The starting design was a 64-residue minibinder, two helices followed by a loop, modelled against holo-[acyl-carrier-protein] synthase from an unclassified member of the Enterobacteriaceae.

Target sequence: MKIIGIGIDIVEIKRIKKIFYKFKNRFAHKILSINEWNYYIKNNNKHNIYYLAKRFAIKESAVKALHTGFTNGIFFNQFELYSNKNGKPKLKFFNQALNIVNKMQYKNIHISLSDEKKYVCAIVIIEG

Starting binder: MSRIERLKKKRKKIVEEAMEKISKVLERGGPNVRKEISKIFREFIKRLERAEKDNGFPIKFKVF

Folding the sequences together gives this model.
């Protein structure tokens, strides 16, 4: 089992705040999967900026690890962050993003996240 | 413990140490945050490449 992709992304919370203040739920709807969106709209809490920033950073890191970026029909809402039964963060894929990862026949995806008051940083590692 | 399991543990340790350094830089903030994170990430990549090579997987990671 070897590493086949690595991605990193740093997101400034101020940047996410600016985008969210301008576009509100249109921004959130664009970056969230359907399940993440349903959770987001059901839960009106003051941590929405961090919820969005984390997912933005993780999904940016994921497309870097895939070597694709958000190109050729790959969009943010095709990635979903969830926790397995042990509380470990995992990624689920849909549509074109699912097609790409299936071709890679990956075995594991590891997600590491640091979130602070001003910044979020994510690293995604794909093993195959 | 197998060779693969030892490599996975070493990878996990390398990632954890990099994330600890990253967290401290992000908490401090300041004008050099991106430069400092870039330096940590480059060293992290070098450490991962060395761990792969030492375990029979000589590879250069392509970072986007």
């Amino acid at each position: 089992m070897k590493i086949i992709g690595i991605g990193i992304d740093i997101v400034e919370i101020k940047r996410i705040k600016k985008i969210f203040y301008k576009f509100k739920n249109r921004f959130a709807h664009k970056i969230l999967s359907i399940n993440e969106w349903n959770y987001y709209i059901k839960n009106n809490n003051k941590h929405n900026i961090y919820y969005l920033a984390k997912r933005f950073a993780i999904k940016e890191s994921a497309v870097k690890a895939l070597h694709t970026g958000f190109t050729n029909g790959i969009f943010f809402n095709q990635f979903e962050l969830y926790s397995n039964k042990n509380g470990k963060p995992k990624l689920k894929f849909f549509n074109q993003a699912l097609n790409i990862v299936n071709k890679m026949q990956y075995k594991n995806i590891h997600i590491s996240l640091s979130d602070e008051k001003k910044y979020v940083c994510a690293i995604v590692i794909i093993e195959g | 413990m197998s060779r693969i399991e030892r490599l996975k543990k070493k990878r996990k340790k390398i990632v954890e140490e990099a994330m600890e350094k990253i967290s401290k830089v992000l908490e401090r903030g300041g004008p050099n945050v991106r430069k400092e994170i870039s330096k940590i990430f480059r060293e992290f990549i070098k450490r991962l490449e060395r761990a792969e090579k030492d375990n029979g997987f000589p590879i250069k990671f392509k970072v986007f």

Both helices lay across the target's strands. In helix 1, binder Arg11 formed a salt bridge with target Glu127, while Met19, Ile22 and Leu26 covered the area around target Ser114, Tyr119 and Cys121. Helix 2 set Val33 against target Tyr119, and Ile37, Phe41, Phe44, Ile45 and Leu48 along a strip of target isoleucines. The binder's loop folded onto target Ile3 and Ile6. All structures and binding effects here were computed, and none has been tested by experiment.

## Variant 1: position 50

Arg50→Lys changed a helix 2 residue that had no lasting contact with the target. The variant came out ahead in the prediction and became the incumbent. Lysine made no lasting contact either, so the interface did not explain the gain.

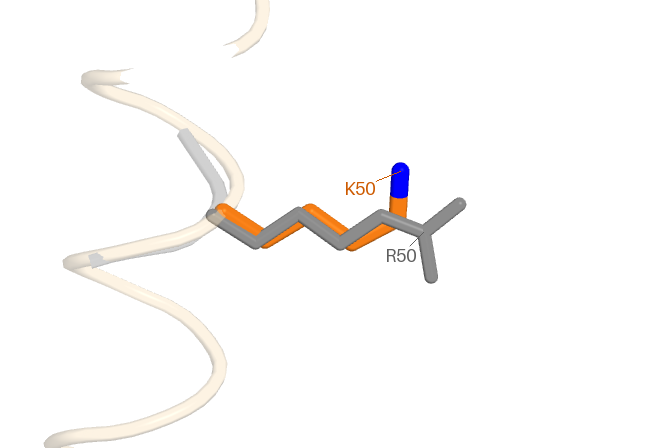
Arg50→Lys, with no target residue near enough to draw; close-ups show the old side chain in gray, the new in orange and target residues in blue. Dashes in these pictures mark polar contacts in a single prediction; some don't hold up in repeat predictions, and the text doesn't count them.

## Variant 2: positions 27 and 52

Glu27→Lys replaced a helix 1 acid close to the like-charged target Glu116, and Glu52→Met replaced a helix 2 residue resting on target Ile3. Computed binding went down, and the incumbent stayed. Lys27 lay against Glu116 and Met52 against Ile3, but hydrogen bonds from binder Arg11 to the target Met1 backbone and from binder Ser23 to target Ser114 disappeared. Arg11 bonded to target His110 instead. Neither change could be blamed individually.

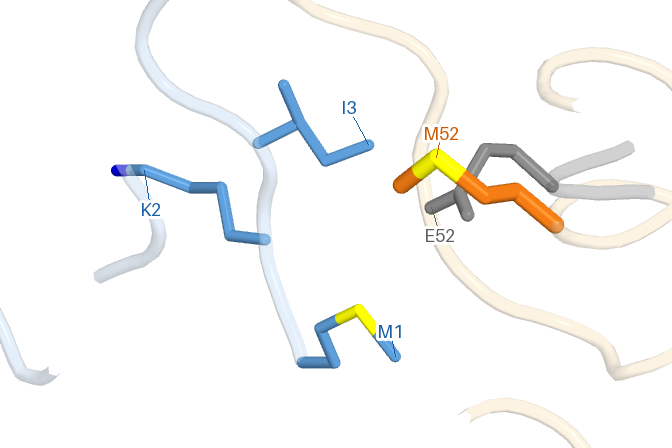
Glu52→Met beside target Met1, Lys2 and Ile3.

## Variant 3: position 11

Arg11→Gln altered the helix 1 residue that paired with target Glu127, touched Ile3 and hydrogen-bonded to the Met1 backbone. The variant ranked far worse and was dropped. The model could not place it reliably. Glutamine is shorter and uncharged, so losing the salt bridge was a likely cause.

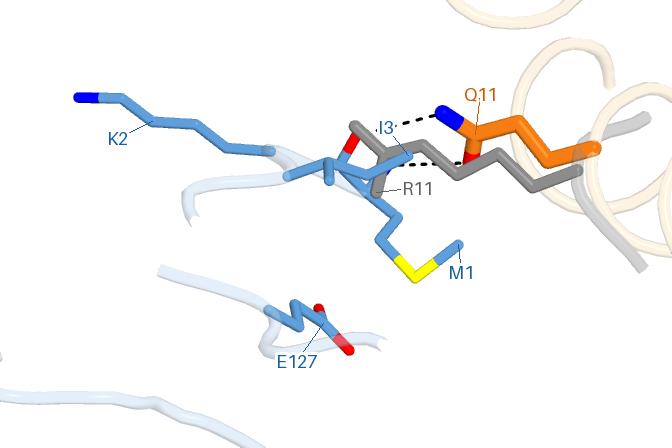
Arg11→Gln with target Met1, Lys2, Ile3 and Glu127.

## Variant 4: positions 27 and 51

Glu27→Lys, beside target Glu116, was paired with Ala51→Leu, at a helix 2 position without persistent target contact. This was a much better predicted binder, and both changes were kept. Lys27 rested against Glu116, plausibly relieving charge repulsion, while Leu51 stayed off the target. Since Lys27 had also appeared in variant 2, which lost ground, its partner change evidently mattered, and it could not take sole credit.

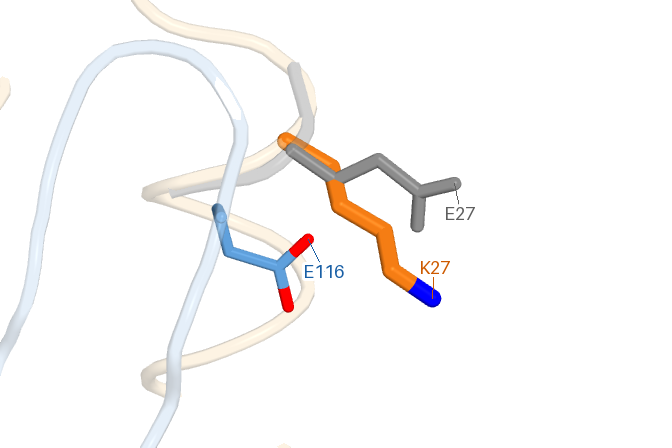
Glu27→Lys next to target Glu116.

## Variant 5: positions 33 and 64

Val33→Ala shortened the helix 2 side chain on target Tyr119, and Phe64→Ser removed the loop's terminal ring from target Lys64. Computed binding fell sharply, and the pair was discarded. No dependable pose emerged. Both changes removed nonpolar surface, but this variant could not separate their effects.

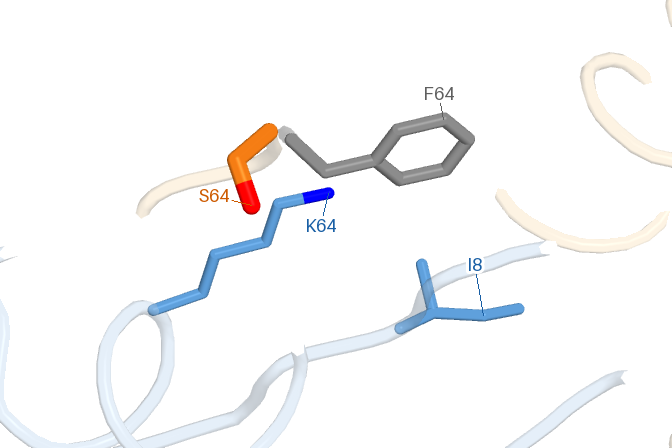
Phe64→Ser with target Ile8 and Lys64.

## Variant 6: positions 57 and 62

In the binder's loop, Phe57→Trp enlarged a ring lying on target Met1 and Lys2, and Lys62→Arg replaced a residue that grazed target Ile6 and His67. The variant came out behind in the prediction and was set aside. Trp57 kept only Met1, while Arg62 leaned on His67 and made a backbone-to-backbone hydrogen bond with Ile6. Those gains may not have repaid the lost Lys2 contact.

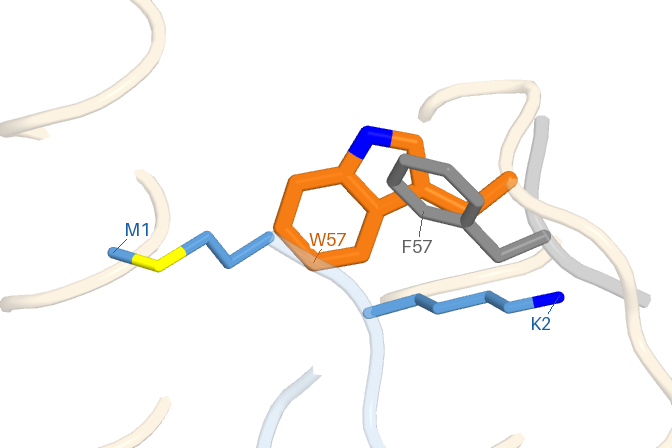
Phe57→Trp near target Met1 and Lys2.

## Variant 7: position 26

Leu26→Ile reshaped a helix 1 side chain nestled against target Glu116, Tyr119 and Cys121. It ranked worse, so leucine stayed. Isoleucine retained Glu116 and Tyr119 but exchanged Cys121 for Ser114. Branching nearer the backbone probably suited this site less well.

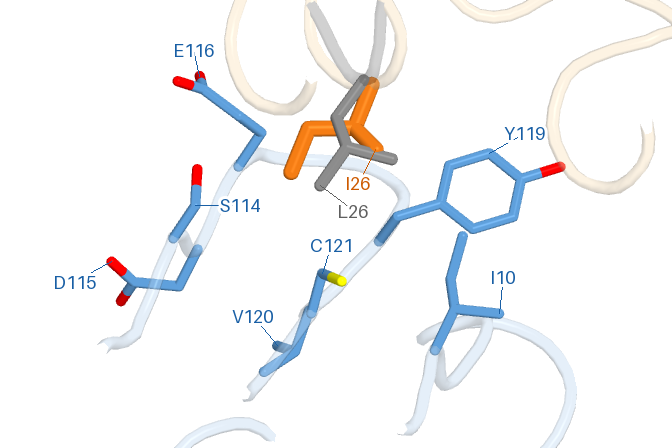
Leu26→Ile among target residues including Ser114, Glu116, Tyr119 and Cys121.

## Variant 8: positions 41 and 52

Phe41→Tyr added a hydroxyl to the helix 2 ring on target Ile6, Ile8 and Ile123, and Glu52→Asn shortened and neutralized the residue on target Ile3. Computed binding went up, making this the incumbent. Tyr41 gave up Ile6, kept Ile8 and Ile123, and hydrogen-bonded to the backbone of target Asp9 and Ala122. Asn52 still touched Ile3 and now bonded to its backbone. Binder Arg11 also shifted from target Met1 and Ile3 to His110. Satisfying backbone polar groups amid nonpolar packing probably helped, though neither change was tried alone.

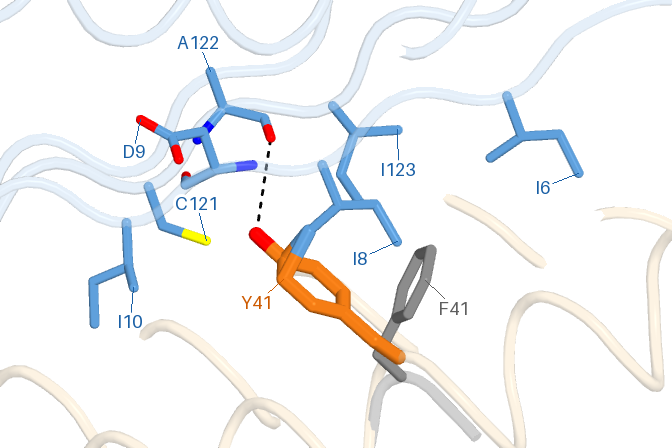
Phe41→Tyr with target residues including Ile8, Asp9, Ala122 and Ile123.

## Variant 9: positions 22 and 59

Ile22→Tyr enlarged the helix 1 residue on target Cys121, and Ile59→Ser made polar a loop residue that only brushed target Ile3. The result was a far poorer predicted binder and was not kept. Its placement was uncertain. Tyrosine may have crowded the interface, or serine may have loosened the loop.

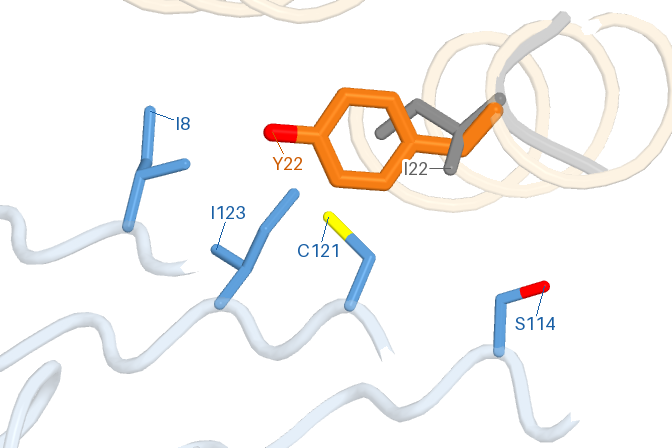
Ile22→Tyr, laid onto the earlier design's pose, with target Ile8, Ser114, Cys121 and Ile123.

## Variant 10: positions 15 and 52

Val15→Ala trimmed a helix 1 residue in light contact with target Ser112 and Ile125, and Asn52→Leu replaced the amide bonded to the target Ile3 backbone. The variant ranked much worse, leaving the incumbent in place. No reliable complex was predicted. Leucine's side chain cannot hydrogen-bond, though the smaller residue at 15 could also have contributed.

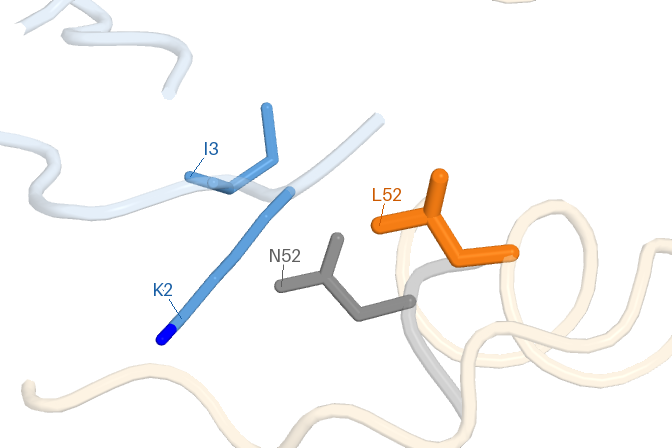
Asn52→Leu beside target Lys2 and Ile3.

## Variant 11: positions 26 and 59

Leu26→Ile, at target Glu116, Tyr119 and Cys121, was combined with Ile59→Ala, at the fringe of target Ile3. The pair came out far behind in the prediction and was rejected. Ile26 again left Cys121, this time picking up target Ser114 and Asp115, and Ala59 had no lasting contact. The drop exceeded that from Leu26→Ile alone on an earlier incumbent, hinting that Ile59 supported the loop.

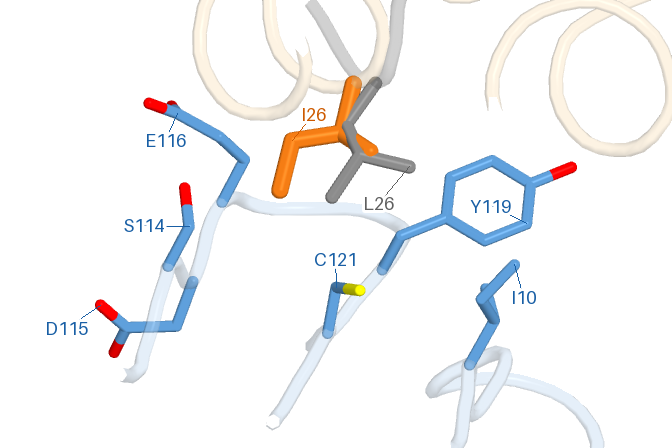
Leu26→Ile with target Ile10, Ser114, Asp115, Glu116, Tyr119 and Cys121.

## Variant 12: position 33

Val33→Ala, by itself, cut back the side chain on target Tyr119. Computed binding dropped steeply, and valine was retained. Alanine no longer held Tyr119, and binder Leu26, Tyr41 and Phe44 each lost some packing, despite new contacts along helix 1. Valine apparently helped seat both helices, and its removal might also account for variant 5.

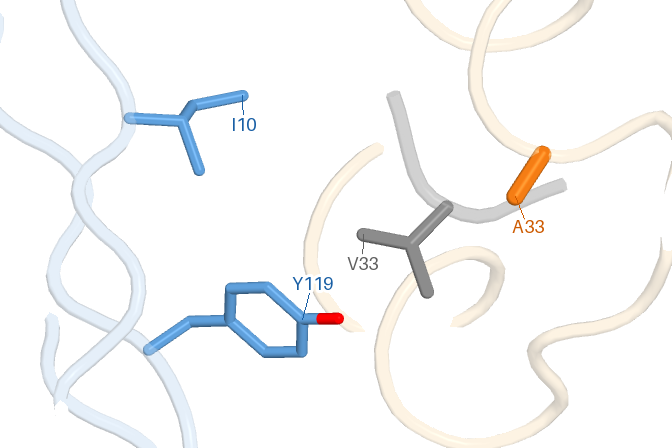
Val33→Ala with target Ile10 and Tyr119.

## Variant 13: positions 57 and 64

Phe57→Lys and Phe64→Ile removed loop rings that had, respectively, rested on target Lys2 and skimmed target Lys64. This variant ranked far worse and went no further. Lys57 still met Lys2, now with a like charge, and Ile64 lost steady contact. Charge repulsion or a looser loop could have been responsible.

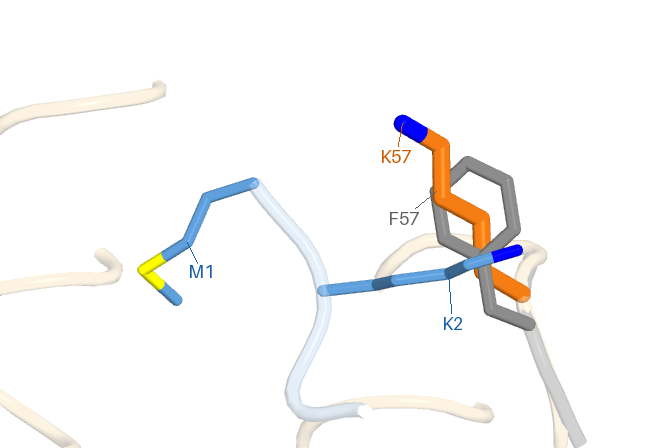
Phe57→Lys near target Met1 and Lys2.

## Variant 14: positions 48 and 57

Leu48→Ala shrank a helix 2 residue set among target Ile3, Ile6 and Ile125, while Phe57→Ile replaced the ring on target Lys2. It was a poorer predicted binder, so the incumbent stood. Ile57 maintained the Lys2 contact, but Ala48 only grazed Ile3 and Ile6. An underfilled hydrophobic patch was a plausible, unisolated cause.

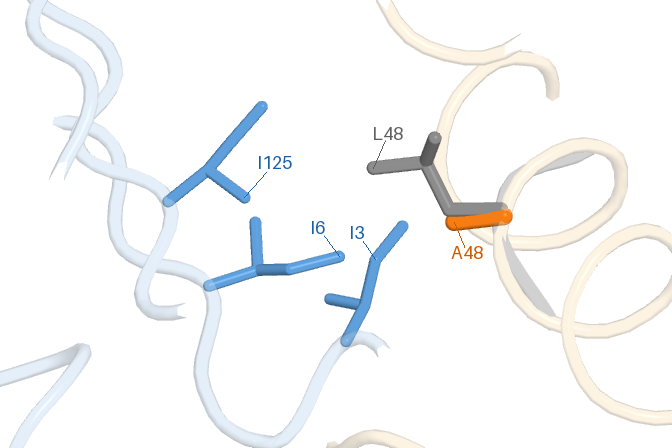
Leu48→Ala with target Ile3, Ile6 and Ile125.

## Variant 15: positions 43 and 52

Glu43→Asp shortened a helix 2 residue with no regular target contact, and Asn52→Met removed the amide bonded to the target Ile3 backbone. Computed binding went down heavily, and neither change was adopted. The model found no trustworthy pose. As in variant 10, the lost hydrogen bond was suspect, but aspartate also favors helices less than glutamate does.

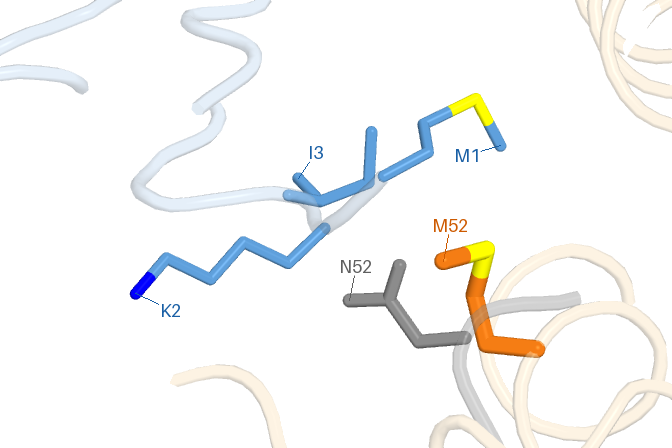
Asn52→Met beside target Met1, Lys2 and Ile3.

## Variant 16: positions 34 and 61

Arg34→Lys changed a helix 2 residue lightly touching target Ile10 and Glu12, and Phe61→Ile replaced a loop ring spanning target Ile3 through Ile6. The variant came out behind in the prediction and was not carried forward. Lys34 brushed only Ile10, and Ile61 lost target Ile4 and Gly5. The flat ring probably covered that strand better, although the two effects were not separated.

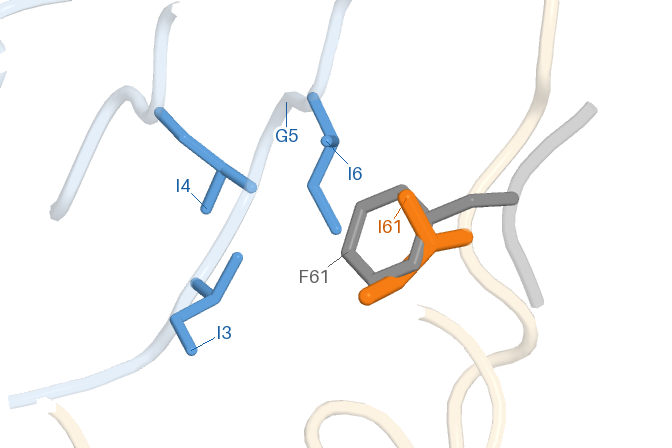
Phe61→Ile over target Ile3, Ile4, Gly5 and Ile6.

## Final design and the target's preferences

The best design overall was variant 8, carrying Glu27→Lys, Phe41→Tyr, Arg50→Lys, Ala51→Leu and Glu52→Asn. It ranked far better than the start, with a confidently predicted interface.

Final binder: MSRIERLKKKRKKIVEEAMEKISKVLKRGGPNVRKEISKIYREFIKRLEKLNKDNGFPIKFKVF

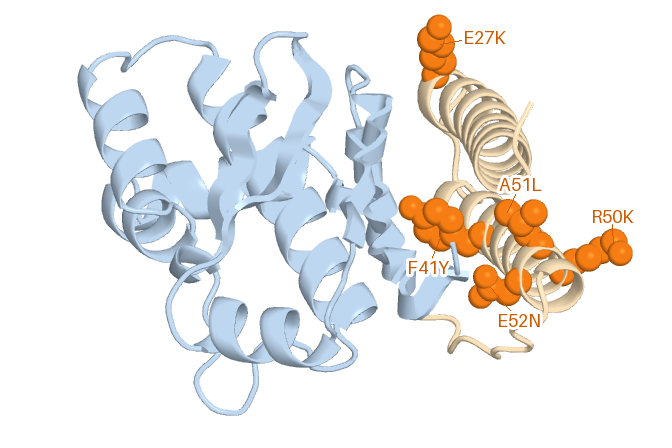
The whole final complex, with the target pale blue, the binder pale orange and side chains that differ from the start as orange spheres.

The predictions favored broad nonpolar coverage of the target's strands. Binder Met19, Ile22, Ile37, Phe44, Ile45 and Leu48 supplied much of it, with Phe57 and Phe61 extending it from the loop. Single changes gave the clearest evidence, supporting arginine at 11 opposite target Glu127, valine at 33 on target Tyr119, and leucine at 26 reaching target Cys121. Lysine was also preferred at 50, for no reason visible at the interface.

Paired changes suggested a preference for tyrosine at 41 and asparagine at 52, both hydrogen-bonding to the target backbone, and for lysine at 27 near target Glu116, accompanied by leucine at 51. The predictions argued against neutralizing Arg11, shrinking Val33 or putting isoleucine at 26. Less certainly, they also disfavored nonpolar residues at 52, a bulky ring at 22, smaller side chains at 48 or 59, and replacing the loop's phenylalanines.